# Substitutions in an antibody Fv against a Brevundimonas HicB-like antitoxin

The target was a Brevundimonas protein containing a HicB-like antitoxin domain.

Target sequence: MATRTYIAVVEESSQGGYGVWFPDLPGCVSAGDDLDEACTNAVEALSLHLDGMIEDGQEPPEARSMDQVDKDLDKPAGRFIYSAITAEVEDDGERVNVYLPKSLLTQIKRFGERTGIDNRSTFLRLAARQYLNFERGGETVKIKASRTMSGVRVKPKGKKAEAAS

Starting antibody, numbered sequentially along each chain: VH: QVQLQESGPGLVKPSETLSLTCTVSGGSMRRSIDSWIRQPPGKGLEWIGYIFDSKWEVYNPSLRSRVTISVDTSKNQFSLKLSSVTAADTAVYYCARAVYLGGYTVVAFDIWGQGTMVTVSS VL: DIQMTQSPSSLSASVGDRVTITCQASQDLGRLLNWYQQKPGKAPKLLIYDARKLHTGVPSRFSGSGSGTDFTFTISSLQPEDIATYYCQQNYNPHFTFGLGTKVDIK

Predicted complex (target, then binder):
């Protein structure tokens, strides 16, 4: 496991929540009903985004400093802060073959259509991480409920972006 | 399959508020990027704003002072309000959903409503 | 904001011709640029994403190339059903910006 740290912009929503985006990782976003949830989701979003880049054969960009980001940023009009978000990144991936029941594959497909997670590898990666976190020993690992994803029994806090695990 | 359908008045008087609703069917608004995009007659596409995961709105800076995008999760709908309209706001208004492609790293508008024409009559 | 400059604004070509459209960005986008087709009276349709990747169901005569600030969209052999306006769109920052479009007609 390696770690990568990127500067995130954390914005207040006019609707009472928060959004998070990464200037150096376009498309990597998260959200939450409060700041803790949004930042926790941002760690998962960052990890998933970096893993996806590596899977696609792309090198993650060099993280800029806060000063570099601030100099170039098209700043939000509302309240925002910068945060340094650190995520674990999977080692080099490898392609593996799995055999799954056809009924489960159908459920995964329907889940993707409803939720926007329409990449099978992304779904399996999220599910595997959540299952491993759930099984990591009961004394220190919190089982966190989130809004139910259809066909997946997972108890993480508020995973909202596909990059959240 | 996710489908998007715009609804709302086709005629709005100057200085009033344009109000449109997009109904999402066949899917949810969880972890989705749901957007409003408009096109004046004979002109190009202009992105107005989106709401991410029903929680976080982002607006085109040129329109931000007049735009509100909101959500009604019980109806699976998101809405556009554009205040103080003028003839320049006459356009076809689309709702569209951006999806993640290329292993969760690329965002593109793959799902579009049919569009609704809104005329601002002076 | 990122400005997107498409060239040409319009063109006419014969069936079977190679058609090339360019898009220039005001800053480096990497590969974060998409191409859309819009036929009259219809919503836009995604053709190319990530500068060069063909969306599902799109004919192979369509292609994209480029990175950074200069991008090219090509129709290798123009067909009658390709009469449309074509748009580039950046997804480098959250304020998505479209080019002004290139109208393609048959001579």
């Amino acid at each position: 496991m390696a770690t990568r740290t990127y500067i995130a912009v954390v914005e207040e929503s006019s609707q009472g929540g928060y959004g998070v985006w990464f200037p150096d990782l376009p498309g990597c976003v998260s959200a939450g009903d409060d700041l803790d949830e949004a930042c926790t989701n941002a760690v998962e979003a960052l990890s998933l985004h970096l893993d996806g880049m590596i899977e696609d054969g792309q090198e993650p960009p060099e993280a800029r400093s806060m000063d570099q980001v601030d100099k170039d940023l098209d700043k939000p009009a509302g309240r925002f802060i910068y945060s340094a978000i650190t995520a674990e990144v999977e080692d080099d991936g490898e392609r593996v073959n799995v055999y799954l029941p056809k009924s489960l594959l159908t459920q995964i497909k329907r889940f993707g259509e409803r939720t926007g997670i329409d990449n099978r590898s992304t779904f399996l990666r999220l599910a595997a991480r959540q299952y491993l976190n759930f099984e990591r020993g009961g004394e220190t690992v919190k089982i966190k409920a989130s809004r139910t994803m259809s066909g997946v029994r997972v108890k993480p806090k508020g995973k909202k972006a596909e990059a959240a695990s | 399959q996710v489908q998007l359908q715009e609804s709302g008045p086709g005629l709005v008087k100057p200085s009033e508020t344009l109000s449109l609703t997009c109904t999402v069917s066949g899917g949810s608004m969880r972890r989705s990027i749901d957007s409003w995009i408009r096109q004046p007659p004979g002109k190009g596409l202009e992105w107005i704003g989106y709401i991410f995961d029903s929680k976080w709105e982002v607006y085109n800076p040129s329109l931000r002072s007049r735009v509100t995008i909101s959500v009604d999760t019980s109806k699976n709908q998101f809405s556009l309000k554009l205040s103080s309209v003028t003839a320049a706001d006459t356009a076809v208004y689309y709702c569209a959903r951006a999806v993640y492609l290329g292993g969760y790293t690329v965002v593109a508008f793959d799902i579009w409503g049919q569009g609704t024409m809104v005329t601002v009559s002076s | 904001d990122i400005q997107m400059t498409q060239s040409p604004s319009s063109l006419s070509a014969s069936v079977g011709d190679r058609v090339t459209i360019t898009c220039q960005a005001s800053q480096d986008l990497g590969r974060l640029l998409n191409w859309y087709q819009q036929k009259p009276g219809k919503a836009p349709k995604l053709l190319i994403y990530d500068a060069r990747k063909l969306h599902t169901g799109v004919p192979s005569r369509f292609s994209g190339s480029g990175s950074g600030t200069d991008f090219t969209f090509t129709i290798s052999s123009l067909q009658p059903e390709d009469i449309a306006t074509y748009y580039c769109q950046q997804n480098y920052n959250p304020h998505f910006t479209f080019g002004l479009g290139t109208k393609v007609d048959i001579k």

All structures and binding effects described here were predicted by computation, and none was measured in a laboratory.

## The light-chain loops, CDR-H1 and CDR-H3

Round 1 combined light-chain D50→P and Y92→R, and predicted affinity decreased. Light-chain Y92 had rested against target P26. Arginine instead formed a salt bridge with target D24, but lay near the like-charged target R64. Proline lost the aspartate's faint contact with target Q58, and the antibody shifted. Neither substitution could be blamed alone.

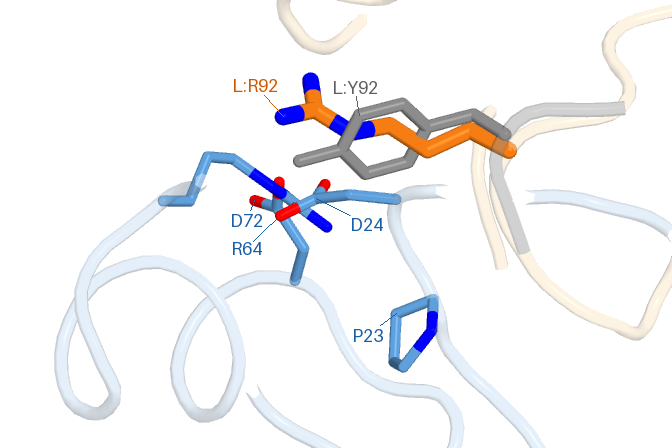
Light-chain Y92→R near target P23, D24, R64 and D72, with the old side chain gray, the new one orange and target residues blue. In every panel, a dashed line is a polar contact in that particular model; the description keeps to bonds found in a majority of the models.

In round 2, heavy-chain R30→S and G102→S increased predicted affinity, and both entered the parent sequence. These positions, in CDR-H1 and CDR-H3, only grazed the target before and after. As the pose moved, light-chain N93 settled against target G27, while heavy-chain Y100 lost its hydrogen bond to that residue's backbone. The benefit may have been indirect.

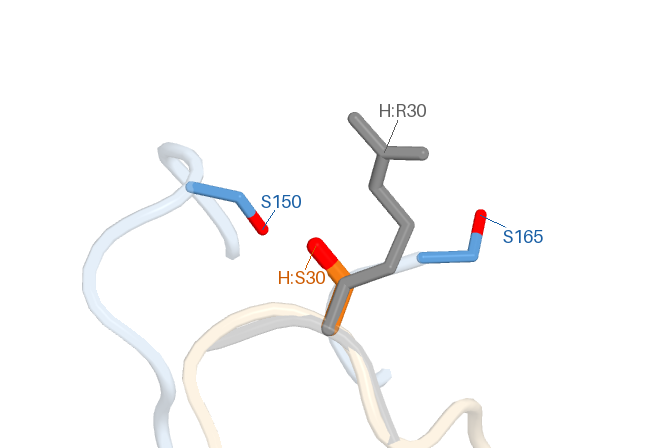
Heavy-chain R30→S, overlaid in the new pose, with target S150 and S165.

Round 3 tried heavy-chain Y104→T with light-chain N93→D, and predicted affinity decreased sharply. Threonine gained a hydrogen bond to the backbone of target L48, where tyrosine had made only glancing contacts. Aspartate, however, lost the asparagine's packing against target P26 and G27 and its hydrogen bond to the G27 backbone. A charge may be poorly suited to this uncharged loop, although the pairing left the cause open.

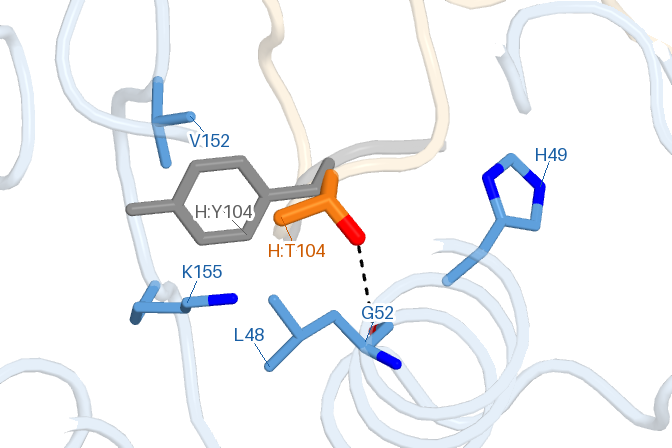
Heavy-chain Y104→T, overlaid in the new pose, with target L48, H49 and G52.

Heavy-chain G103→S and light-chain L32→F, in round 4, were expected to enhance affinity and were carried forward. Serine lay against target G52 and hydrogen-bonded to target D56, as suits a small hydroxyl beside an acidic helix residue. Phenylalanine kept the leucine's contact with target P26. The shifted pose relieved a like-charge approach between light-chain D50 and target D56, but lost salt bridges from heavy-chain K55 to target D33 and from light-chain K53 to target D56.

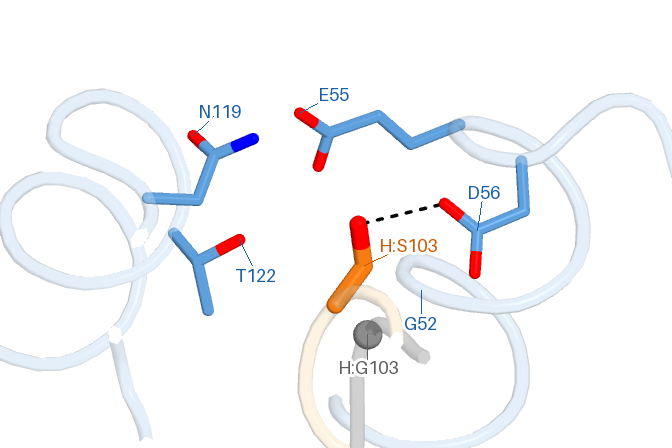
Heavy-chain G103→S, overlaid in the new pose, with target G52, E55 and D56.

## CDR-H2 and the third loop of each chain

Round 5 introduced heavy-chain W56→Q and S102→K, which were expected to reduce affinity greatly. The tryptophan had covered target strand residues E11, Y18, G19, V20, W21 and V29, whereas the serine had only brushed target D56. The variant could not be placed reliably on the target. Loss of the broad aromatic surface was a plausible cause, but the lysine may have contributed.

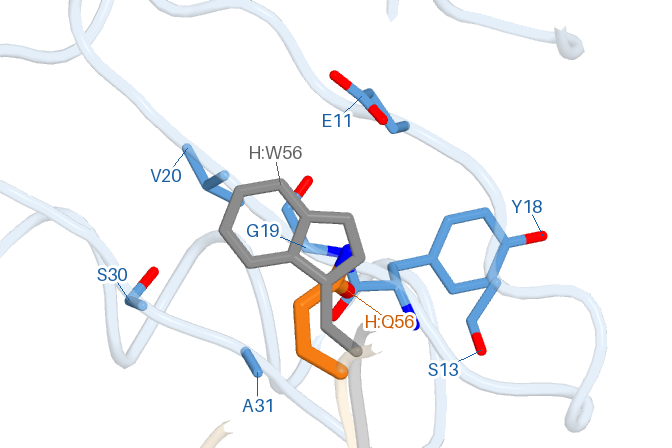
Heavy-chain W56→Q, superimposed on the parent's pose, with target E11, Y18, G19 and V20.

Predicted affinity decreased in round 6 with heavy-chain S103→Y and I111→E. Tyrosine still met target G52 but lacked the serine's hydrogen bond to target D56, which may have mattered. Heavy-chain position 111 had no lasting target contact in either form. The pose also moved, separating heavy-chain W56 from target V20.

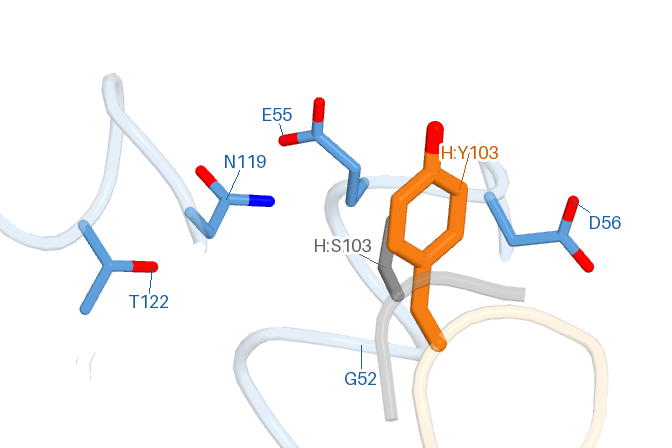
Heavy-chain S103→Y beside target G52, E55 and D56.

Round 7 made a single substitution, light-chain N91→G, and predicted affinity decreased steeply. Both residues merely skimmed target P26, so direct contacts did not explain the result. The pose changed, perhaps because glycine loosened CDR-L3.

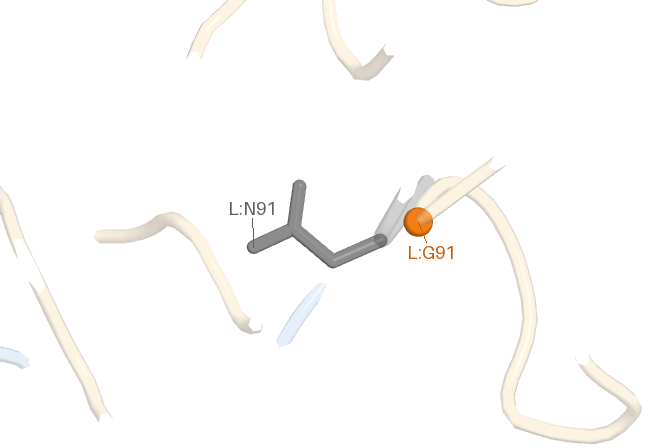
Light-chain N91→G, with no target residue near enough to be drawn.

With heavy-chain E57→D in round 8, predicted affinity increased, and aspartate joined the parent sequence. Glutamate had hydrogen-bonded to target S13 and S14, including the S14 backbone. Aspartate kept those bonds, added one to target Q15, and packed against S14 and Q15 instead of S13. Heavy-chain K55 also gained a salt bridge with target E37. Since the charge was unchanged, the shorter side chain probably fitted this polar turn more closely.

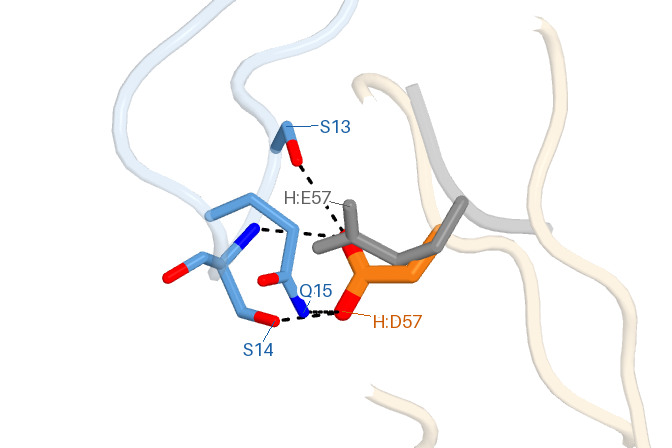
Heavy-chain E57→D beside target S13, S14 and Q15.

Round 9 paired heavy-chain D53→N with W56→T, and predicted affinity decreased greatly. The aspartate had scarcely reached target A31, while the tryptophan had spanned the target's strands. As in round 5, no dependable pose emerged. The shared loss of tryptophan suggested that it was an anchor, although it was never replaced alone.

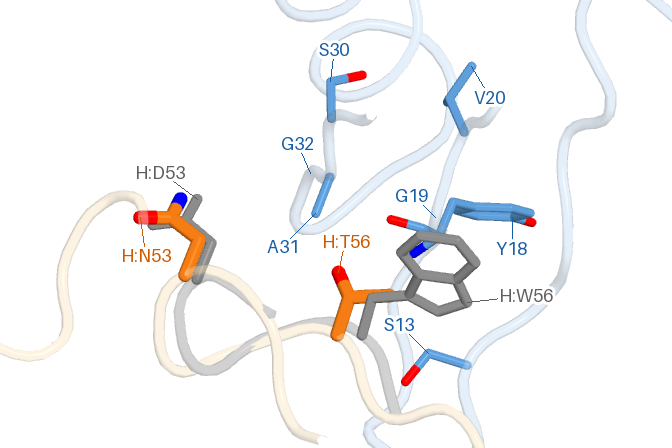
Heavy-chain W56→T and D53→N, superimposed on the parent's pose, with target Y18, G19, V20, S30 and A31.

Heavy-chain K55→P, in round 10, was expected to reduce affinity substantially. The backbone hydrogen bond to target S13 survived, as did packing against target A31 and G32. Contact with target D33 and the salt bridge to target E37 disappeared, and heavy-chain D57 no longer packed against target S14. The acidic patch probably favored a long, positive side chain, and proline may also have strained the loop.

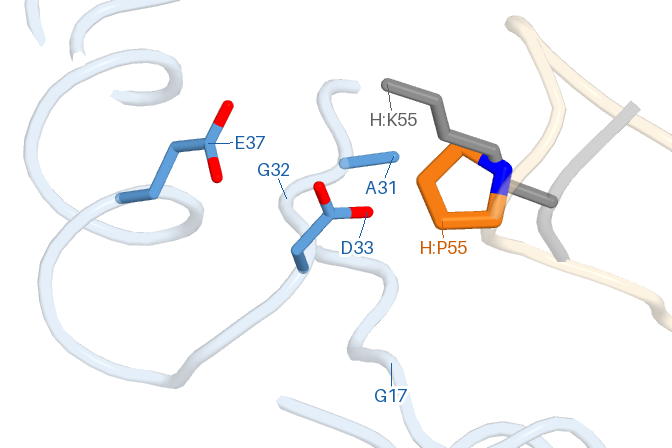
Heavy-chain K55→P beside target A31, G32, D33 and E37.

In round 11, heavy-chain F52→L and light-chain Y92→H brought a large decrease in predicted affinity. Leucine still met target V29, S30 and A31, and histidine still met target P26, although a shift parted heavy-chain W56 from target V20. These contacts explained little of the loss. Smaller side chains may have covered the same partners less fully.

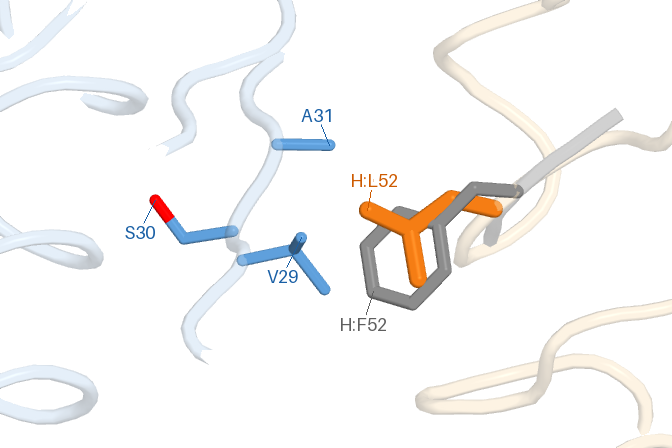
Heavy-chain F52→L beside target V29, S30 and A31.

Round 12 repeated heavy-chain F52→L, now with heavy-chain T105→Y, and predicted affinity again decreased sharply. Leucine retained the phenylalanine's partners. Tyrosine kept the threonine's packing against target H49, G52 and M53 and extended it to D56 and Q58, but lost the hydrogen bond to D56. Either that loss or the missing phenylalanine ring could have outweighed the wider contact.

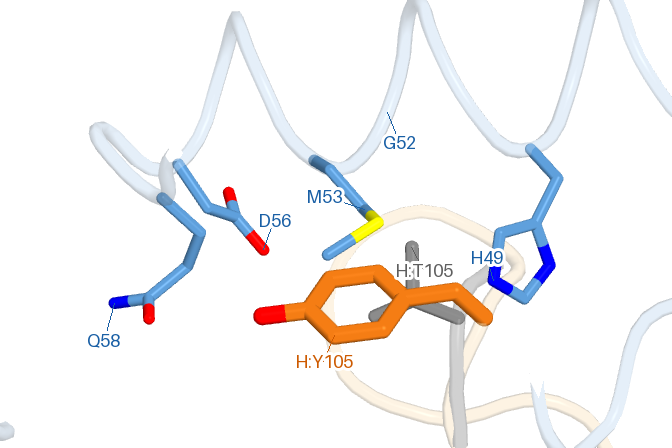
Heavy-chain T105→Y, overlaid in the new pose, with target H49, G52, M53, D56 and Q58.

Heavy-chain F52→I and Y59→D, in round 13, were expected to reduce affinity greatly. Isoleucine held target V29 but lost S30 and A31, and aspartate lost the tyrosine's faint contacts with target S14 and Q15. In the altered pose, heavy-chain K55 also lost its backbone hydrogen bond to target S13. Rounds 11 to 13 suggested a preference for a flat ring at heavy-chain position 52, though each included a second substitution.

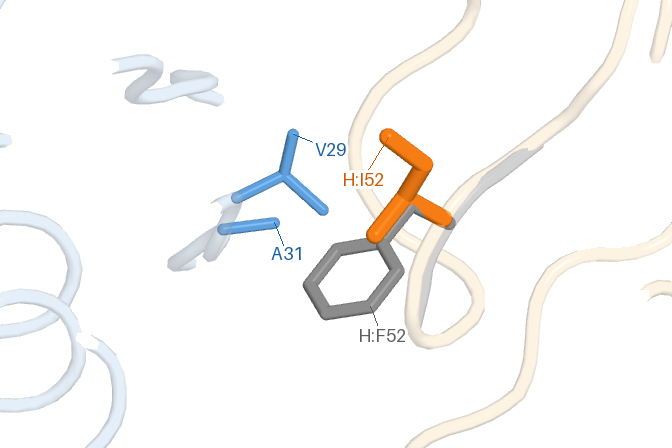
Heavy-chain F52→I, overlaid in the new pose, with target V29 and A31.

## The heavy-chain loops along the target's helix and strands

Round 14 tested heavy-chain S103→H, and predicted affinity was essentially unchanged, so the parent sequence kept serine. Histidine preserved the hydrogen bond to target D56 and packed against target G52, E55 and D56. Light-chain K53 regained its salt bridge with target D56. Taken with round 6, this hinted that the hydrogen bond mattered more than added bulk.

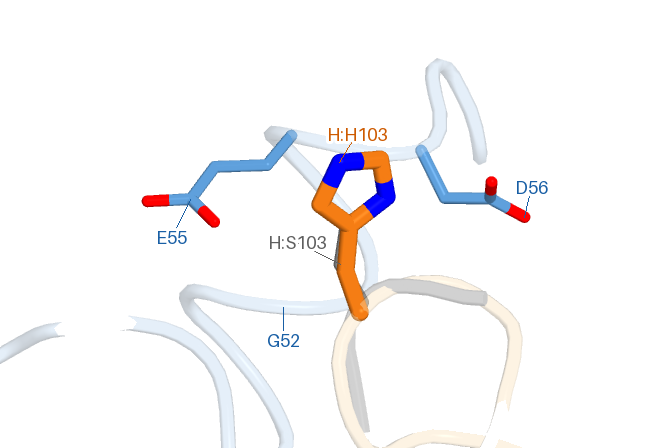
Heavy-chain S103→H, overlaid in the new pose, with target G52, E55 and D56.

In round 15, heavy-chain D57→T decreased predicted affinity steeply. Threonine made a backbone hydrogen bond to target S13 and a hydrogen bond to target S14, but lost target Q15 as the pose moved. Of the residues tried here, aspartate appeared to offer the best reach and arrangement of hydrogen-bond acceptors.

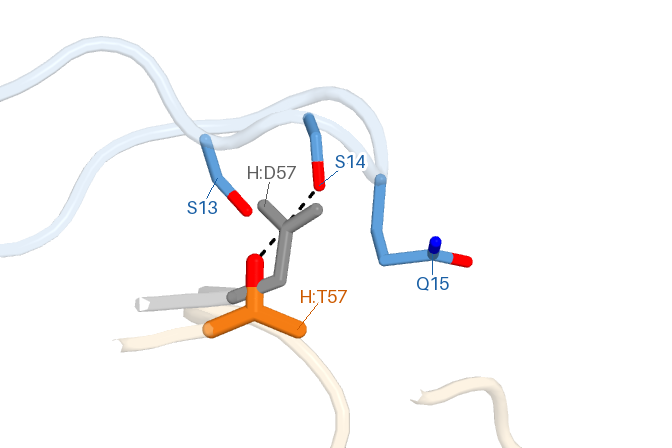
Heavy-chain D57→T beside target S13, S14 and Q15.

Round 16 combined heavy-chain I33→F and Y104→G, which were expected to enhance affinity and were kept. Isoleucine had made no stable target contact, whereas phenylalanine reached the hydrophobic target V29. Heavy-chain R31 also gained a hydrogen bond to that residue's backbone. Glycine gave up the tyrosine's contacts with target G116, I117 and D118 and only brushed target H49, while heavy-chain W56 lost target E11. Better packing around V29 may have outweighed these losses, but neither substitution was tested alone.

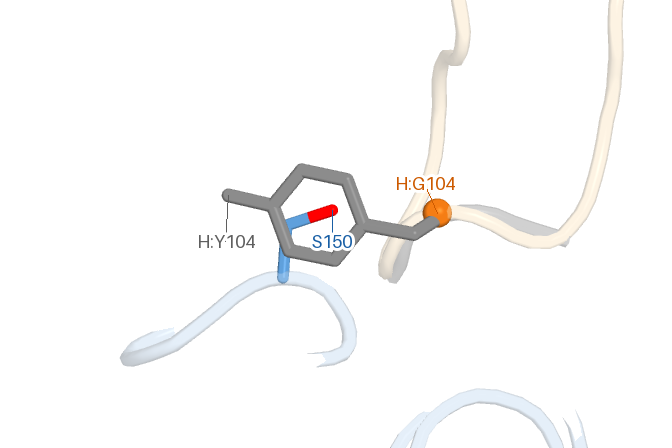
Heavy-chain Y104→G, overlaid in the new pose, with target S150.

## The whole interface

The round 16 design was the best overall, with predicted affinity far above that of the starting antibody. It carried heavy-chain R30→S, I33→F, E57→D, G102→S, G103→S and Y104→G, together with light-chain L32→F, and its interface was modelled with confidence.

Final sequence: VH: QVQLQESGPGLVKPSETLSLTCTVSGGSMSRSFDSWIRQPPGKGLEWIGYIFDSKWDVYNPSLRSRVTISVDTSKNQFSLKLSSVTAADTAVYYCARAVYLSSGTVVAFDIWGQGTMVTVSS VL: DIQMTQSPSSLSASVGDRVTITCQASQDLGRFLNWYQQKPGKAPKLLIYDARKLHTGVPSRFSGSGSGTDFTFTISSLQPEDIATYYCQQNYNPHFTFGLGTKVDIK

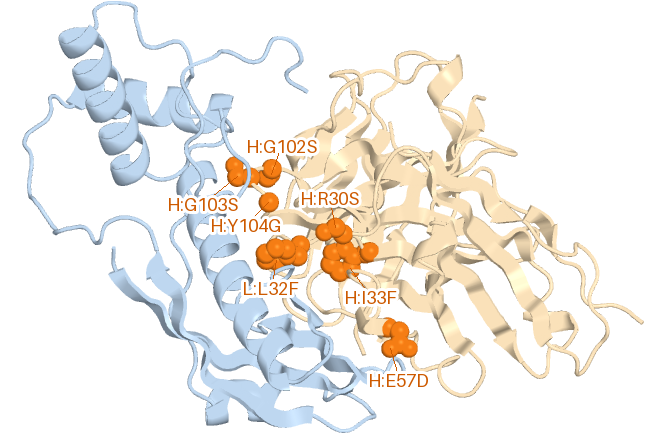
The final complex, with the target pale blue, the antibody pale orange and side chains that differ from the start shown as orange spheres.

The predictions favored aromatic coverage of the target's strands around V29, supplied by heavy-chain F52 and W56 and probably helped by F33. Single substitutions gave the clearest support for two charged heavy-chain residues: a short, acidic D57 at target S13 to Q15, and a positive K55 near target D33 and E37. Along the target's helix, they favored heavy-chain side chains able to hydrogen-bond to D56, namely serine or histidine at 103 and threonine at 105. Light-chain F32 and Y92 provided rings against target P26.

The predictions disfavored proline at heavy-chain 55, threonine at heavy-chain 57 and glycine at light-chain 91. With less certainty, because the substitutions came in pairs, they also argued against removing the rings at heavy-chain 52 and 56, placing tyrosine at heavy-chain 103 or 105, and adding charge at light-chain 92 or 93.